The binder covered a patch of mostly β-strand surface on a DUF1573 domain-containing protein from Flavobacteriaceae, where aromatic and aliphatic side chains lay among serines and charged residues. All structures and outcomes here were computed, with effects on binding inferred from models of the complex and never measured.

Target sequence, possibly one domain of the protein: MKIILFLCLLPVLIWGQTKDNIDLIELEIKNRKYNFGNVKQDTLISKTFILKNVSKKDIALNMSSTSCICTEAKLNKNKLAPNEEAKLIMKFDTTGKIGESKVYAIIDSNTEQQFYRFLIFGNVIKKE

Starting 63-residue minibinder: GMSREELKRRIEELLAREGVGPEFFDDFSREYVARKRREGEDFNDKSLDRFYRKFMAAFEPED

Predicted complex (target, then binder):
């Protein structure tokens, strides 16, 4: 009888470690990265990311920063009630770029995670 | 645990590997602290430690 109780305890310890991070999700974001592949210079890259409030409380979002002046990032709204979605629209101007390129936007929030990074990356081919 | 100085060095290393210069985190930090002060927050050592840890976590690999 005591041997059976011992075996039941081992699996619980292993599984408990992995679930703690999953249970803290407040914003559901299916994609945080966009690979634009290969584009010619002077192409304007645009990507919309979706942020969904999957918590039971209101979430506030603020646009904090982008990695360079070549990047614009805008939120269509800054307050999310439970189950509401926001759109982050990122634009990357490839003018003056050649080769592998990577740009960020960082969103500040009142969630436990607080900061969310969004990435656009790819390769810029010389025009003509 | 890691000091704020160690966290800053780790953040700058992560940014450098991503092709981002060291001034990005300095500028980001200055603007973030300024905004929090305008909002009336008392930005103390505990707040700075939390900020550094949360910022670094945003650059951790997914999966």
């Amino acid at each position: 009888m005591k041997i059976i109780l011992f075996l039941c305890l081992l699996p619980v310890l292993i599984w408990g470690q992995t679930k703690d991070n999953i249970d803290l999700i407040e914003l559901e974001i299916k994609n945080r990265k966009y690979n634009f592949g290969n584009v010619k210079q002077d192409t304007l890259i645009s990507k919309t990311f979706i942020l969904k409030n999957v918590s039971k409380k209101d979430i506030a979002l603020n646009m904090s920063s982008t990695s360079c002046i070549c990047t614009e990032a805008k939120l269509n709204k800054n307050k999310l009630a439970p189950n509401e979605e926001a759109k982050l629209i990122m634009k990357f101007d490839t003018t003056g770029k050649i080769g592998e390129s990577k740009v960020y936007a960082i969103i500040d929030s009142n969630t436990e995670q607080q900061f969310y990074r969004f990435l656009i990356f790819g390769n810029v081919i010389k025009k003509e | 645990g890691m000091s704020r100085e160690e966290l800053k060095r780790r953040i700058e290393e992560l940014l450098a590997r991503e092709g981002v210069g060291p001034e990005f985190f300095d500028d980001f930090s200055r603007e973030y602290v300024a905004r929090k002060r305008r909002e009336g927050e008392d930005f103390n050592d505990k707040s700075l430690d939390r900020f550094y840890r949360k910022f670094m976590a945003a650059f951790e690999p997914e999966d």

The target's Tyr104, Ile106 and Phe115 formed the hydrophobic middle of the site. The binder met them with Phe24, Phe28 and Tyr32 from helix 2 and Phe51, Phe55, Ala58 and Phe59 from helix 3, with salt bridges around them. Each round edited the best design so far, called the parent.

Round 1 made Phe24Met, which was predicted to be harmless but no improvement, so the parent stayed. The ring had rested on the target's Ser67 and Ile106, whereas methionine lay against Tyr104. One packing contact may simply have made up for another.

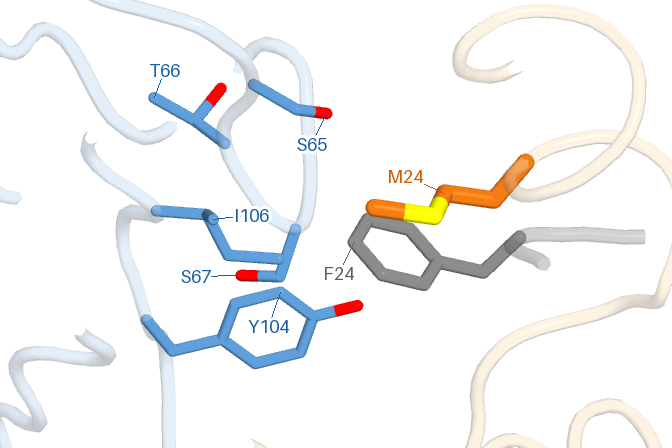
Phe24Met, with the old side chain gray, the new one orange, and target residues Ser65, Thr66, Ser67, Tyr104 and Ile106 blue. These views use one predicted model apiece and draw its polar contacts as dashes; some don't hold up in repeat predictions, and the text doesn't count them.

In round 2, Arg35Lys left predicted affinity about level and was not kept. Both side chains reached from helix 2 to form a salt bridge with the target's Asp108, suggesting that either positive group could do the job.

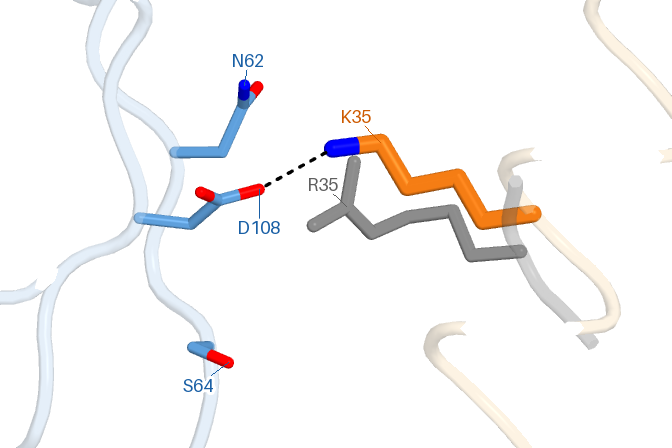
Arg35Lys beside the target's Asn62, Ser64 and Asp108.

Round 3 combined Phe51His/Phe55Tyr/Glu62Asp, and predicted affinity fell sharply. Both phenylalanines had touched the target's Phe115, while Glu62 in the binder's tail had paired with the target's Arg32. The variant could not be placed reliably. More polar rings or a shorter acid might have been responsible, but their effects could not be separated.

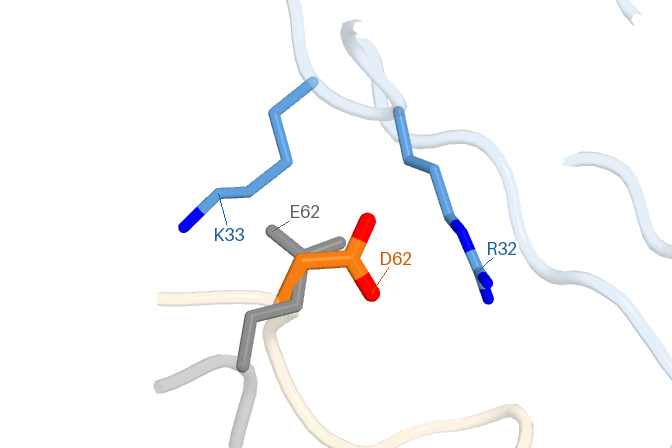
Glu62Asp near the target's Arg32 and Lys33.

Phe59Asp, in round 4, was predicted to be very harmful. Phe59 had nestled against the target's Tyr104, Ile106 and Arg117, and no trustworthy arrangement emerged without it. Aspartate probably gave up too much nonpolar surface, even with an arginine nearby to complement its charge.

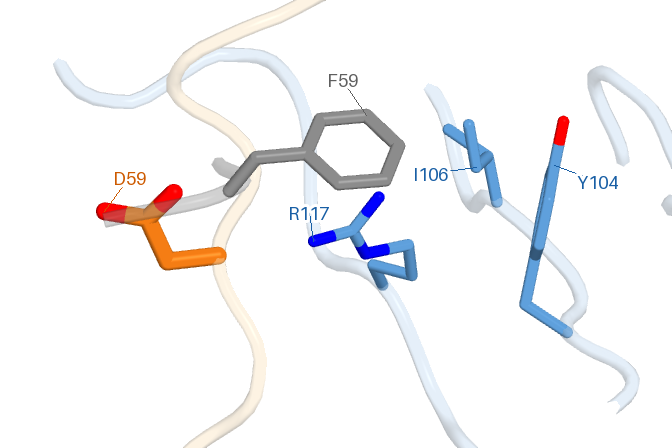
Phe59Asp facing the target's Tyr104, Ile106 and Arg117.

Round 5 tried Phe59Tyr, and the modelled interaction got much weaker. Tyrosine kept the ring that had met those same three target residues, yet the binder's position became uncertain. The added hydroxyl may have been hard to accommodate there, since burying a polar group without a partner is costly.

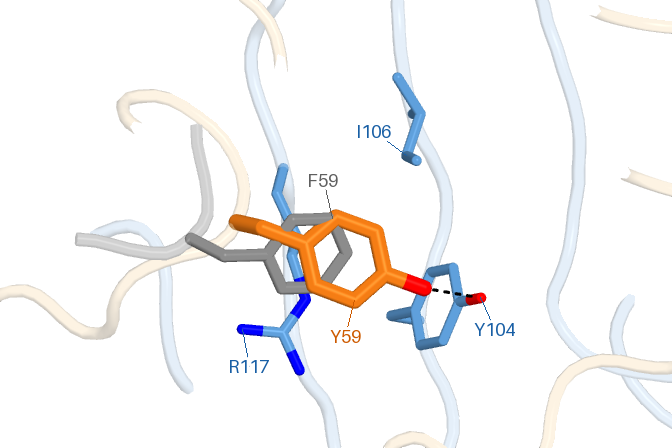
Phe59Tyr among target residues Tyr104, Ile106 and Arg117.

With Phe28Lys/Phe59Trp/Glu62Lys in round 6, predicted affinity was far lower. The edits put a charge where Phe28 had covered the target's Ser64, Ser65, Ile106 and Phe115, enlarged the ring at position 59, and reversed the charge facing the target's Arg32. No dependable complex resulted, and any of the three could have contributed.

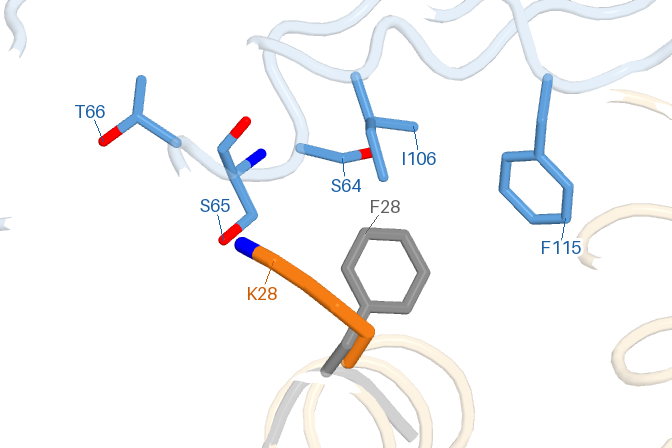
Phe28Lys, overlaid on the parent's pose, with the target's Ser64, Ser65, Thr66, Ile106 and Phe115.

Round 7 introduced Asp27Glu/Phe51Met/Asp63Gln. Predicted affinity rose, and this design became the parent. Met51 packed against the target's Phe115 as phenylalanine had, while position 27 in helix 2 and position 63 in the tail had no consistent target contact before or after. The binder's Phe28 also lost touch with the target's Ser64. Flexible methionine may have fitted better, but the contacts did not explain the gain or single out an edit.

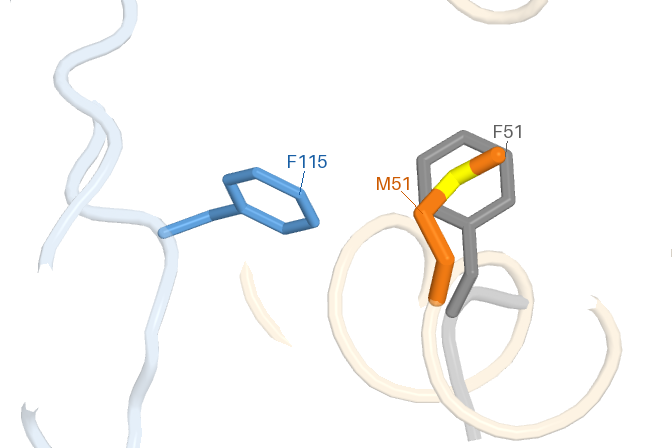
Phe51Met next to the target's Phe115.

In round 8, Phe59Trp on its own made the modelled interaction far weaker. Phenylalanine's packing against the target's Tyr104, Ile106 and Arg117 gave way to a complex with no well-defined geometry. The larger indole ring was apparently not accommodated in this parent, though the reason was unclear.

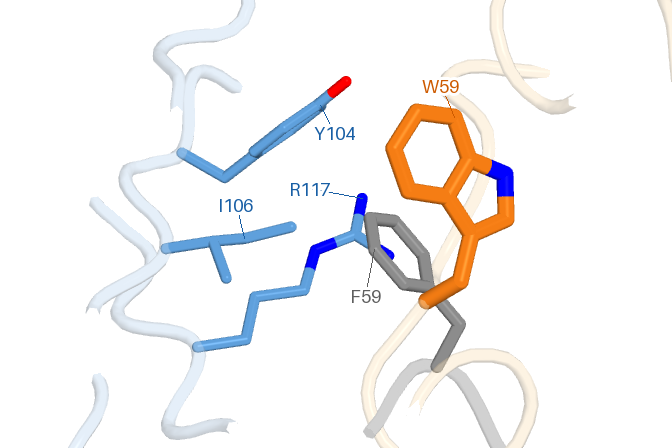
Phe59Trp alongside the target's Tyr104, Ile106 and Arg117.

Round 9, Phe28Ser/Lys36Asn/Glu60Asp, was predicted to be strongly harmful. Phe28 had lain on the target's Ile106 and Phe115, Lys36 in helix 2 had only grazed the target's Asp108, and Glu60 had no persistent partner. Losing the ring was a plausible cause, but the edits came together and the variant's placement was too uncertain to check.

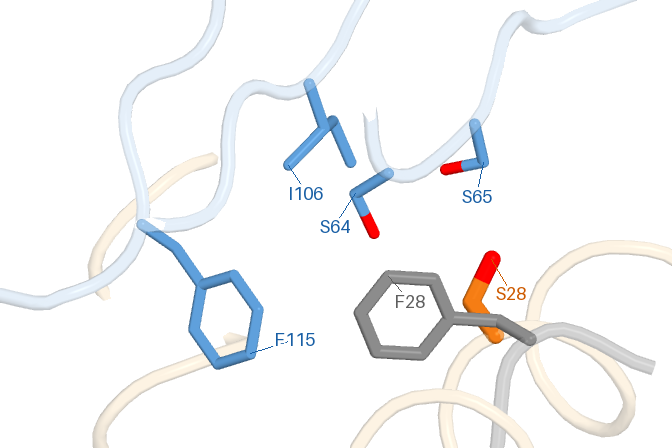
Phe28Ser with target residues Ser64, Ser65, Ile106 and Phe115.

Phe28Leu followed in round 10, with predicted affinity essentially unchanged, and the parent was retained. Leucine still reached the target's Phe115 but not Ile106, and the binder's Tyr32 lost its contacts with the target's Gln114 and Phe115. Position 28 therefore seemed able to manage with a nonaromatic hydrophobic side chain.

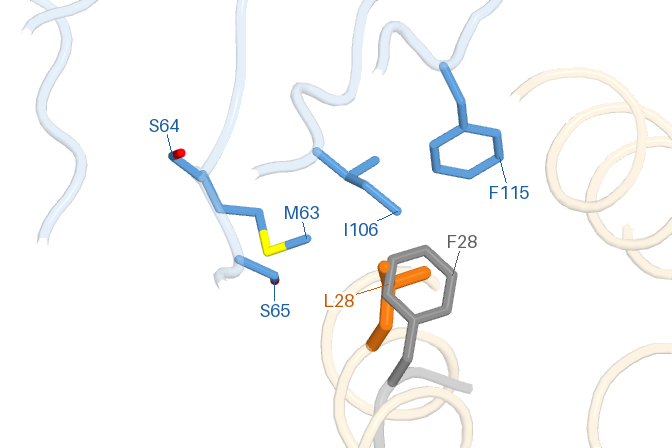
Phe28Leu near the target's Met63, Ser64, Ser65, Ile106 and Phe115.

Round 11 brought Arg35Lys/Phe55Tyr/Ala58Val, and predicted affinity fell steeply. Phe55 had contacted the target's Ile106 and Phe115, and Ala58 had sat against Phe115 with its backbone hydrogen-bonded to the target's Arg117. The variant had no convincing placement. Since Arg35Lys alone had been tolerated earlier, suspicion fell on the new hydroxyl or on valine, which is bulkier than alanine and less suited to a helix.

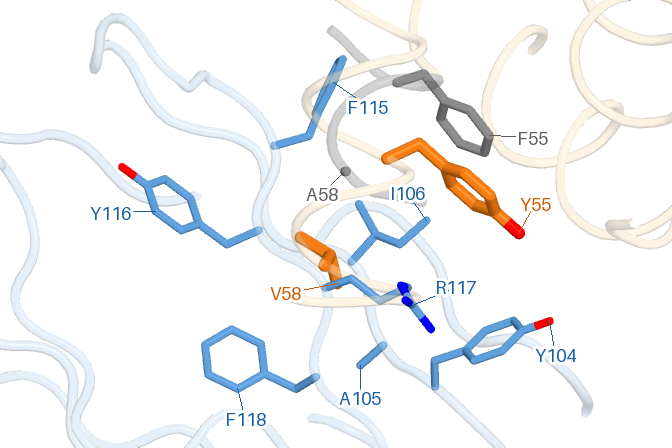
Ala58Val and Phe55Tyr, overlaid on the parent's pose, with target residues including Tyr104, Ile106, Phe115 and Arg117.

Round 12 made the single edit Glu60Lys, and predicted affinity was much lower. Glu60, in the loop after helix 3, had made no lasting contact with the target, yet with lysine the binder could not be positioned with confidence. The contacts did not explain this, although the charge reversal might have disturbed the binder itself or its longer-range electrostatics.

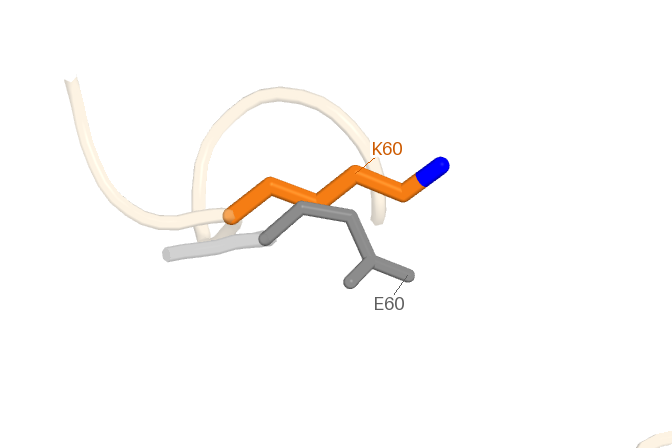
Glu60Lys, with no target residue close enough to be drawn.

After Phe28Trp/Lys54Glu/Phe59Leu in round 13, the modelled interaction was far weaker. Lys54 in helix 3 had hydrogen-bonded to the backbone of the target's Glu112 and lain along Gln114 and Phe115. Glutamate could not donate that bond and might have been repelled by Glu112. Two packing residues changed size as well, however, and there was no reliable structure to apportion the loss.

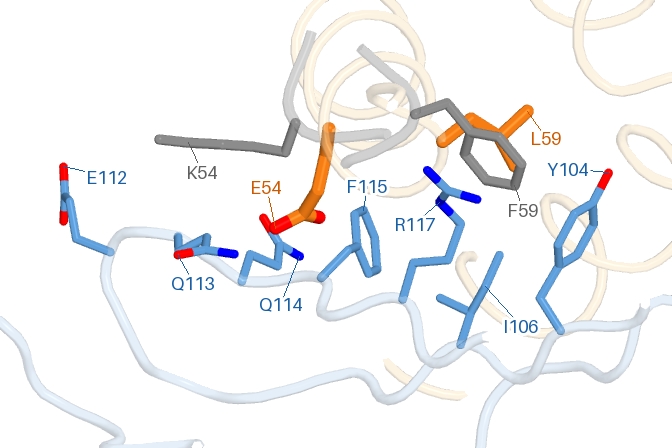
Lys54Glu and Phe59Leu, overlaid on the parent's pose, with target residues including Tyr104, Ile106, Glu112, Gln114, Phe115 and Arg117.

Round 14 tested Phe28Trp/Met51Leu/Phe59Met, which was predicted to be harmful. All three positions still packed against the target, but 28 and 59 both lost the target's Ile106, as did the binder's Phe24. New hydrogen bonds formed to the target's Ser64, Asp108 and Arg117, and the binder's Glu18 moved its salt bridge from the target's Lys102 to Arg117. The polar gains apparently did not compensate for the lost packing on Ile106.

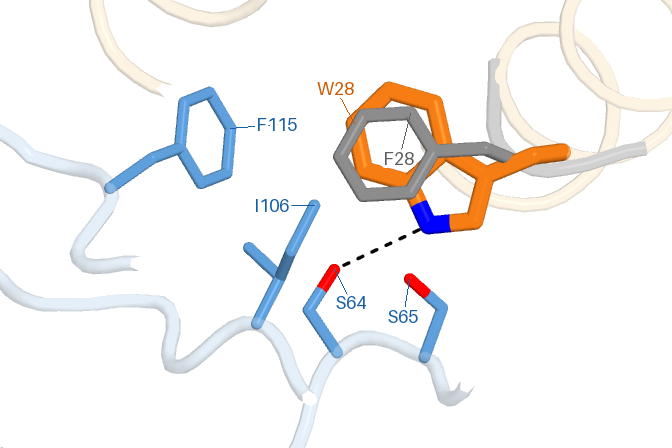
Phe28Trp beside the target's Ser64, Ser65, Ile106 and Phe115.

In round 15, Tyr32His was predicted to be helpful and was carried forward. Histidine preserved the contact from helix 2 to the target's Phe115 but gave up tyrosine's hydrogen bond to Gln114. The smaller ring may have suited this spot better, though no new contact accounted for the improvement.

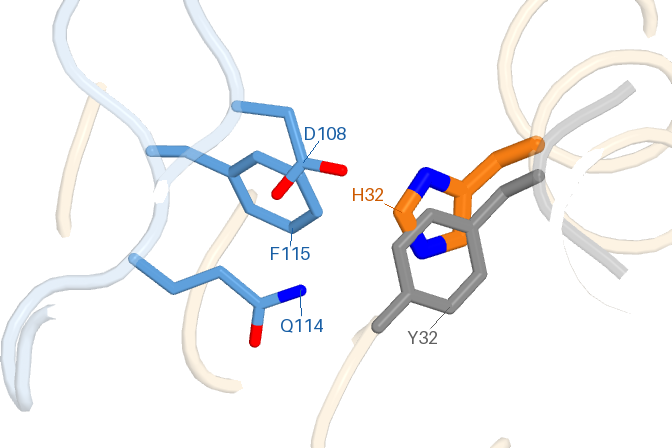
Tyr32His with the target's Asp108, Gln114 and Phe115.

Round 16 applied Phe59Trp to this parent, and the modelled interaction got stronger, so the edit was kept. Tryptophan met the same target residues as phenylalanine, Tyr104, Ile106 and Arg117, perhaps covering them more fully. The identical edit had been predicted to be very harmful in round 8, when the parent differed only in having Tyr32. Its effect thus seemed to depend on position 32, although the contacts did not show how, and variability in the predictions could have played a part.

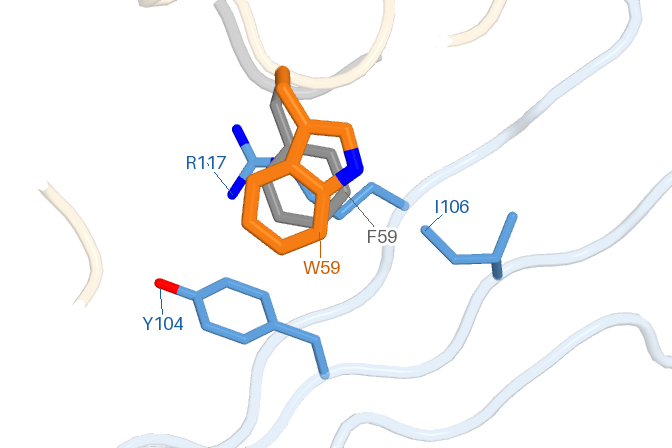
Phe59Trp against target residues Tyr104, Ile106 and Arg117.

That design was the best overall. It carried Asp27Glu/Tyr32His/Phe51Met/Phe59Trp/Asp63Gln, with a confidently modelled interface and far higher predicted affinity than the start.

Final sequence: GMSREELKRRIEELLAREGVGPEFFDEFSREHVARKRREGEDFNDKSLDRMYRKFMAAWEPEQ

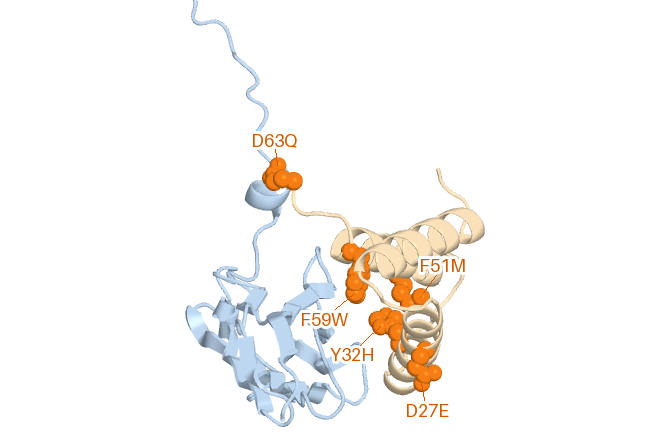
The whole final complex, with the target pale blue, the binder pale orange, and side chains that differ from the start as orange spheres.

Taken together, the predictions favored a binder that kept the target's Tyr104, Ile106 and Phe115 covered. Phe115 was surrounded by hydrophobic side chains at binder positions 28, 51 and 55, a histidine at 32 and a small alanine at 58. Binder positions 24 and 59 covered Ile106, while 18, 20 and 59 met Tyr104. Methionine was tolerated at 24 and leucine at 28, but 59 did best with phenylalanine or, alongside His32, tryptophan. Around this core, the favored design had complementary charges: Glu18 for the target's Lys102, Arg35 and Lys36 for its Asp108, and Arg50 and Lys54 for its Glu112.

The predictions argued most directly against aspartate or tyrosine at binder position 59 and lysine at 60. Lysine or serine at 28, histidine at 51, glutamate at 54, tyrosine at 55 and valine at 58 also looked risky, though each was seen only in combination with other edits.